Client: An arginine juts from a helix of my target, ribonuclease VapC from Actinomycetota, beside a run of leucines. What does an antibody Fv need at that site?

The target is: MSVSVCVDSCVAFKWFAPADEPGLEEALALLRAHRDGEIALVAPSLLRAEVTNSLRYSGCGLDALQGAVQDLTRFHIEFVEPDDGILSHAAALALEHGISVYDAIFLAVAIQRKCALVSADRKAFGRITPSVCEIKLL

The starting design is: VH: EVQLVESGGGLVQPGGSLRLSCAASGFEIRIYAIHWVRQAPGKGLEWVASIDGLDGGTSYADSVKGRFTISADTSKNTAYLQMNSLRAEDTAVYYCARDHNQDEDRYLDYWGQGTLVTVSS VL: DIQMTQSPSSLSASVGDRVTITCRASQSIGNYLAWYQQKPGKAPKLLIYSASTLQSGVPSRFSGSRSGTDFTLTISSLQPEDFATYYCQQSYSDSGFILTFGQGTKVEIK

A model of the two together, with the target as the first chain:
């Protein structure tokens, strides 16, 4: 049985980023471990839109953007739809920790799945204690 | 725009060596697989070698095993085929082609234009 | 090793004809089969993947189907630009990623 790991959009963006992207090797190691069955990547479904948007603003052409959308599907990441339960929990987390609801959805999914959240966003997640959720910052 | 461009073909004597390059643009080879496929004059397609851009794993056809080495430099977004101990039967157009590399349903969605390797004395 | 037997080796047809090309796998390969078109002097072009899924930009007159280990490429109404050589390719492997092509089918103008 593989261990679940939740990833946020900034980590997933690195899979498609230029070679000089900070934290690229750490992000690729997660993707390798997932494909090899050592871990199981999970994320809120909104990750797909956020990565696509980030790539759009990084200067990608249409073929590259559409290719990345297909690649995200082909990675076989377990995408979680934020239902009322997840959104209600995310709202509470956002207020408690002073983070956006969008960031809190990633945290809520990680908590629901009883797994760590991997992120490069120290501003959003740097103060979250292990009693709330295990955070691994890249 | 997704492109693959092969280079490095030419005329070489039997027993000689040649290094082919496959320069990729419009995508990052580090999450794809790259395959070399060759076609001898008037013949069909023959798979030669593959490299997994994500973990560096390689596979070779029996006809080239021990003589050819596939590699990749992800910082240059380029794959290579080092061909040693060349034989007349290695004469072919060599194509590189892209595989999405995320499951066992492998197909080659983009191909380069090919580069000709001629092995003759 | 998995063998792909493609038939016929060549055929002659007229514009407007229905053309059928078959590949047989020596064992079950699921739907892990692709079809390619190659015109003289050009690189192969992907037509169909996963046995029956049409690649983006490929005309709808091309279709693929599977019955057991028999796979069929059909061109419903042959056009002048369809005179080419067609290859099937499988990717099923228990021990690594190995691709196997059929020997090809040349479609010539009658």
């Amino acid at each position: 049985m593989s261990v679940s790991v939740c990833v946020d959009s900034c980590v997933a963006f690195k899979w498609f980023a230029p070679a000089d992207e900070p934290g690229l090797e750490e992000a690729l190691a997660l993707l390798r471990a997932h494909r090899d069955g050592e871990i199981a990547l999970v994320a809120p479904s909104l990750l797909r839109a956020e990565v696509t948007n980030s790539l759009r603003y990084s200067g990608c052409g249409l073929d590259a953007l559409q290719g990345a959308v297909q690649d995200l599907t082909r990675f076989h990441i377990e995408f979680v739809e934020p239902d009322d339960g997840i959104l209600s929990h995310a709202a509470a987390l956002a207020l408690e920790h002073g983070i956006s609801v969008y960031d809190a959805i990633f945290l809520a999914v990680a908590i629901q799945r009883k797994c760590a959240l991997v992120s490069a966003d120290r501003k959003a997640f740097g103060r979250i204690t292990p009693s709330v959720c295990e955070i691994k910052l890249l | 725009e997704v492109q693959l461009v092969e280079s490095g073909g030419g005329l070489v004597q039997p027993g000689g060596s040649l290094r082919l390059s496959c320069a990729a643009s419009g995508f990052e080879i580090r999450i794809y697989a790259i395959h070399w496929v060759r076609q001898a004059p008037g013949k069909g397609l023959e798979w030669v070698a593959s490299i997994d851009g994500l973990d560096g794993g390689t596979s070779y056809a029996d006809s080239v095993k021990g003589r050819f080495t596939i590699s990749a430099d992800t910082s240059k977004n380029t794959a290579y085929l080092q061909m040693n101990s060349l034989r007349a039967e290695d004469t072919a157009v060599y194509y590189c082609a892209r595989d999405h590399n995320q499951d066992e349903d492998r197909y080659l969605d983009y191909w380069g234009q090919g580069t000709l390797v001629t092995v003759s004395s | 090793d998995i063998q792909m037997t493609q038939s016929p080796s060549s055929l002659s047809a007229s514009v407007g004809d229905r053309v059928t090309i078959t590949c047989r796998a020596s064992q079950s390969i699921g739907n892990y089969l692709a079809w390619y078109q190659q015109k003289p002097g050009k690189a192969p072009k992907l037509l169909i993947y996963s046995a029956s899924t049409l690649q983006s930009g490929v005309p709808s007159r091309f279709s693929g189907s599977r019955s057991g280990t028999d796979f069929t490429l059909t061109i419903s109404s042959l056009q002048p630009e369809d005179f080419a050589t067609y290859y099937c390719q499988q990717s099923y492997s228990d021990s690594g990623f190995i691709l196997t092509f059929g020997q090809g089918t040349k479609v010539e103008i009658k």

Consultant: That arginine is R35, numbering sequentially along each chain, as I also do for VH and VL. All the structures and binding outcomes here are computed, and none is measured.

At the start, VH D52 and D55 form salt bridges with target R35, with VH L54 alongside. The first VH loop lies against the target's K14 to A17 stretch and reaches its D71, while the third meets target R74 and F75. Each round changes the template, meaning the best design so far.

Client: What happens with VH H100->L?

Consultant: The histidine rests against target R74. With leucine, predicted binding is about the same. It still touches R74 and adds a hydrogen bond through its own backbone, while VH Q102 trades target F75 for H76. These shifts may cancel out, and the template keeps histidine.

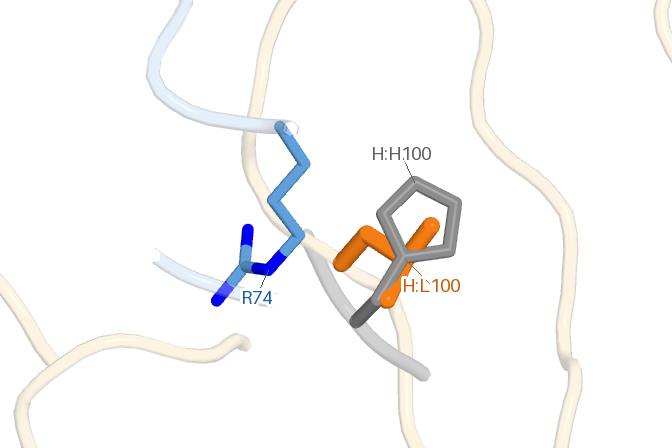
VH H100->L beside target R74, with the old side chain gray, the new one orange and target residues blue. Each close-up shows one of several predicted models, with close polar atoms joined by dashes; the text follows the consensus of the predictions, so the two can differ.

Client: And VH L54->D?

Consultant: This leucine, in the second VH loop, lies against target L31, R32 and R35, and its backbone hydrogen-bonds to R32. Aspartate is predicted to weaken binding greatly. No reliable pose emerges, but a short, charged group probably cannot replace leucine's nonpolar contact, even with arginines nearby.

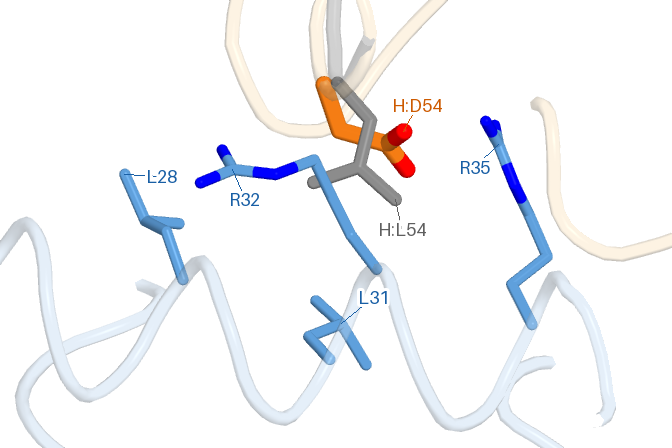
VH L54->D laid onto the template's pose, with target L28, L31, R32 and R35.

Client: What about VH D103->E?

Consultant: The aspartate, in the third VH loop, only grazes target H76. Lengthening it leaves predicted binding essentially unchanged. Glutamate reaches H76 and hydrogen-bonds to it, perhaps gaining too little to pay for ordering a longer side chain. Aspartate stays.

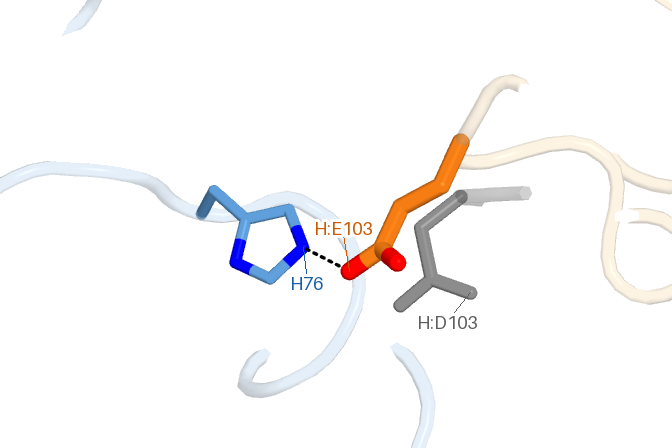
VH D103->E next to target H76.

Client: How does VH R30->M fare?

Consultant: From the first VH loop, the arginine hydrogen-bonds to the backbone of target K14, W15 and A17 and leans on L24 and L28. The prediction is much weaker binding. The variant's placement is uncertain, but methionine's side chain cannot donate those bonds, and this template seems to depend on them.

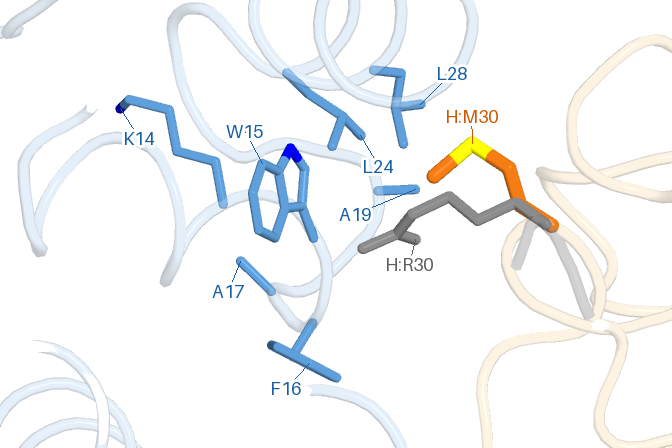
VH R30->M laid onto the template's pose, with target K14 to A17, A19, L24 and L28.

Client: What does VH L54->K do?

Consultant: It removes the leucine that covers target L31, R32 and R35, and it is predicted to weaken binding sharply. There is no trustworthy pose to inspect. The target arginines may repel lysine, but since both charges fare badly here, lost hydrophobic contact is the likelier common cause.

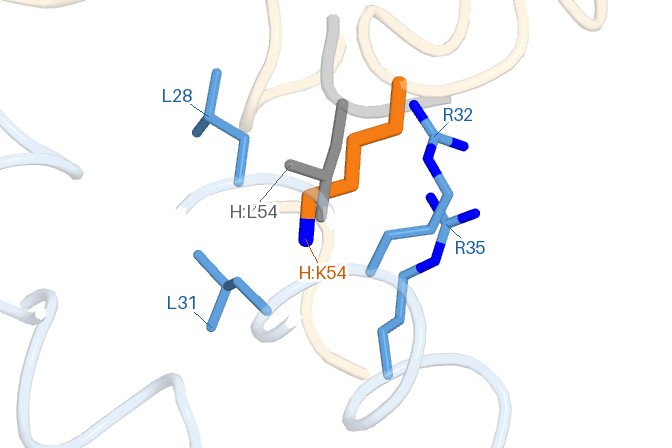
VH L54->K among target L28, L31, R32 and R35.

Client: And VH D52->Q?

Consultant: The aspartate, in the second VH loop, makes a salt bridge with target R35. Binding is expected to be far weaker with glutamine. The complex has no dependable pose, so I can only infer that a longer, neutral amide is a poor substitute for the charge pair. The starting design remains the template.

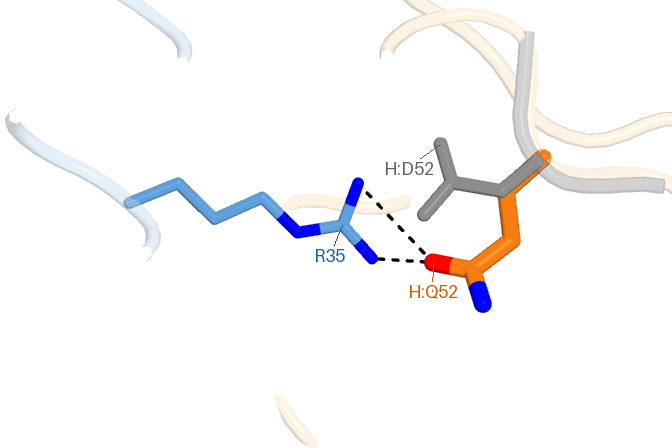
VH D52->Q beside target R35.

Client: What comes of VH H100->F?

Consultant: The histidine's contact is with target R74. Phenylalanine is predicted to strengthen binding, and it enters the template. Its ring spreads across target D71, R74 and F75. Since leucine makes no real difference here, the gain probably needs a broad, nonpolar aromatic face.

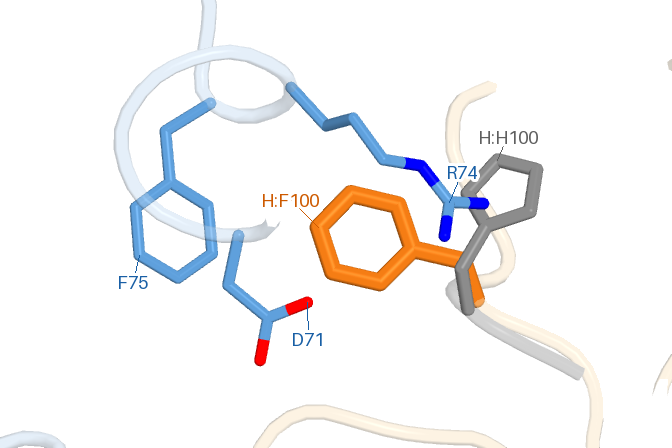
VH H100->F with target D71, R74 and F75.

Client: How about VH Y32->R?

Consultant: This tyrosine, in the first VH loop, sits against target D71 and hydrogen-bonds to it. Arginine is predicted to weaken binding, so tyrosine stays. A salt bridge to D71 does form, but VH F100 shifts from target R74 and F75 toward Q70, and VH E1 loses a backbone hydrogen bond to target D63. The new charge pair apparently does not repay that disturbance.

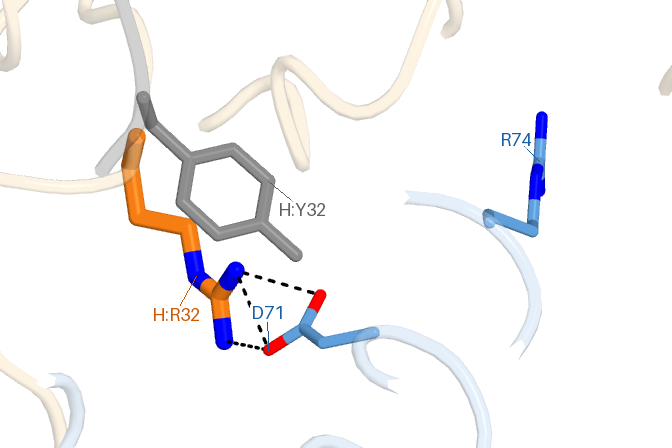
VH Y32->R with target D71 and R74.

Client: What about VL G96->S?

Consultant: That glycine, in the third VL loop, has no lasting contact with the target. Predicted binding holds level, and the change is not kept. Serine finds no steady partner either, which probably explains it, although VH L54 picks up contact with target L28.

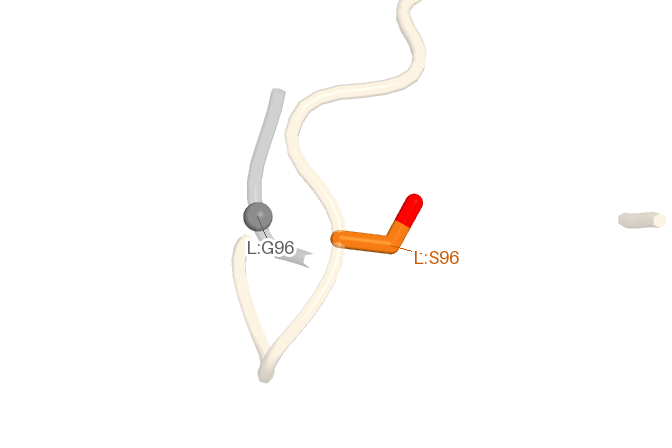
VL G96->S, with no target residue close enough to draw.

Client: What does VH R30->M do on the current template?

Consultant: The arginine still bonds to the backbone of target K14, W15 and A17 and touches L24 and L28. This time, predicted binding hardly moves. Methionine keeps those leucines and adds target P18 and A19. Nearby, VH E28 gains target A17 and P18, and VH I31 gains target W15, though VH Y32 no longer rests against target D71.

The two templates differ only at VH 100, so phenylalanine there plausibly steadies the complex enough for packing to replace the hydrogen bonds. The template keeps arginine.

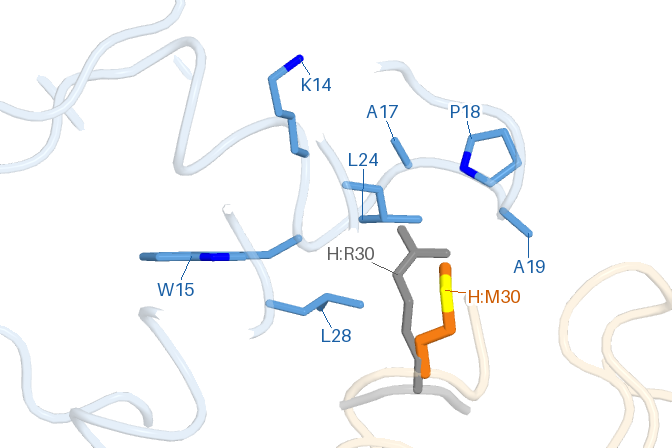
VH R30->M with target K14, W15, A17, P18, A19, L24 and L28.

Client: And VH E28->R?

Consultant: The glutamate, in the first VH loop, lies against target F16. Stronger binding is predicted with arginine, which is carried forward. It keeps that contact and adds a hydrogen bond to the F16 backbone. That residue ends a helix, where free carbonyls likely suit a positive donor better than an acid.

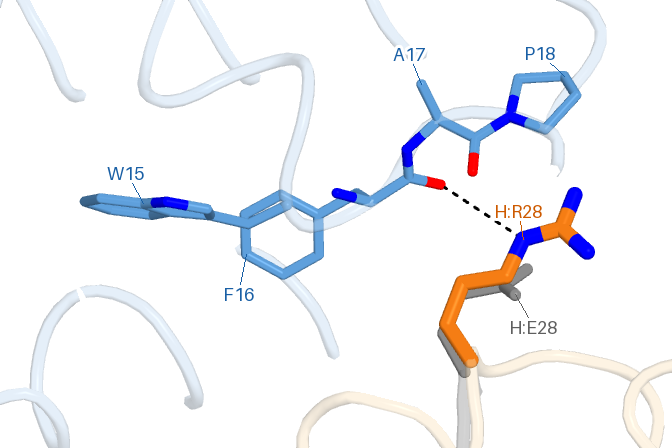
VH E28->R with target W15, F16, A17 and P18.

Client: How does VH Q102->F turn out?

Consultant: In this template the glutamine, in the third VH loop, touches target F75. The change is predicted to strengthen binding and joins the template. Phenylalanine keeps F75 and extends to target L31 and R35, probably burying nonpolar surface that includes the arginine's hydrocarbon stem.

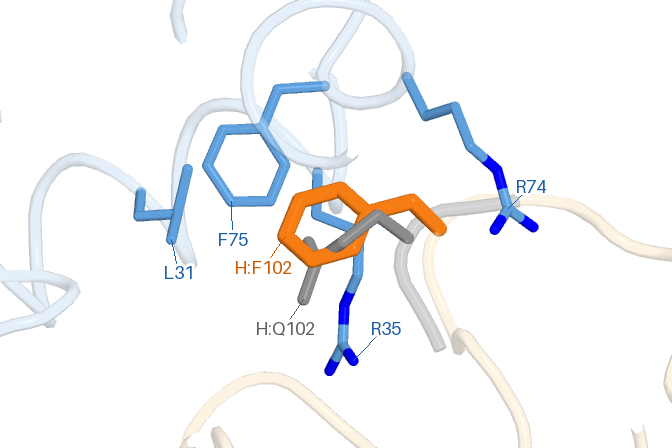
VH Q102->F with target L31, R35, R74 and F75.

Client: What happens with VH R28->D?

Consultant: The arginine touches target F16 and bonds to its backbone. Predicted binding weakens greatly, so arginine stays. Aspartate merely brushes target W15 and A17, and VH R30 loses its bond to the backbone of target K14. Both acids trail arginine here, consistent with a patch that prefers a positive hydrogen-bond donor.

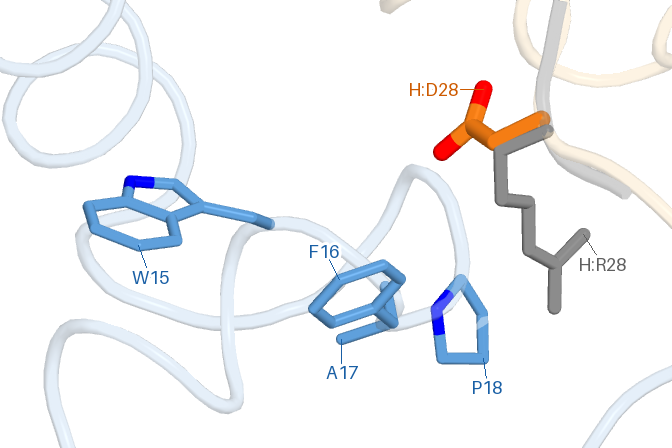
VH R28->D with target W15, F16, A17 and P18.

Client: And VH Y107->R?

Consultant: The tyrosine, in the third VH loop, hydrogen-bonds to target R74. No appreciable difference in binding is predicted, and the template keeps tyrosine. Arginine gives up that bond and brings a like charge near R74, so the contacts do not explain why it is tolerated.

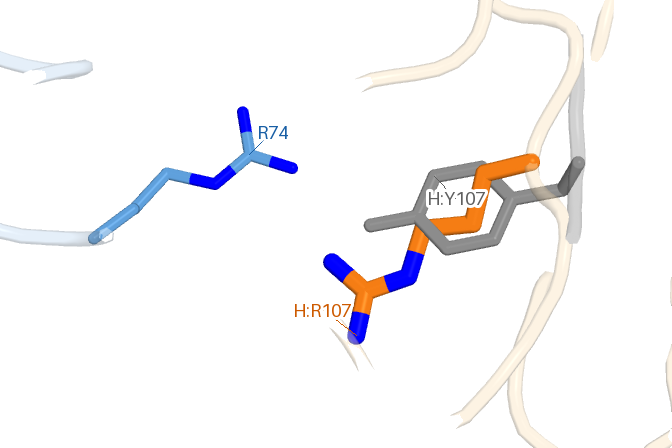
VH Y107->R beside target R74.

Client: Which design is best overall?

Consultant: The one carrying VH E28->R + H100->F + Q102->F. It is predicted to bind far more strongly than the start, and its interface is modelled with confidence.

Its sequence is: VH: EVQLVESGGGLVQPGGSLRLSCAASGFRIRIYAIHWVRQAPGKGLEWVASIDGLDGGTSYADSVKGRFTISADTSKNTAYLQMNSLRAEDTAVYYCARDFNFDEDRYLDYWGQGTLVTVSS VL: DIQMTQSPSSLSASVGDRVTITCRASQSIGNYLAWYQQKPGKAPKLLIYSASTLQSGVPSRFSGSRSGTDFTLTISSLQPEDFATYYCQQSYSDSGFILTFGQGTKVEIK

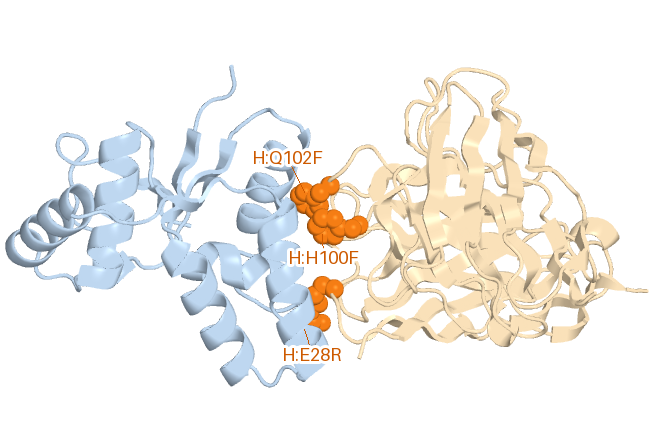
The whole final complex, with the target pale blue, the binder pale orange and the side chains from VH E28->R + H100->F + Q102->F as orange spheres.

Client: So what does this target want from a binder?

Consultant: The predictions favor an interface carried by VH. Around target R35, they favor an acid at VH 52 for the salt bridge and nonpolar leucine at VH 54. They favor phenylalanine at VH 100 and 102, together covering target L31, R35, D71, R74 and F75, with tyrosine at VH 32 against target D71. The target backbone from K14 to A17 suits arginine at VH 28 and 30, although methionine serves at 30 once VH F100 is present.

The changes tried at VH 103, VH 107 and VL 96 make little predicted difference. The predictions argue against either charge at VH 54, glutamine in place of the acid at VH 52, an acid at VH 28, and trading the tyrosine at VH 32 for a salt bridge.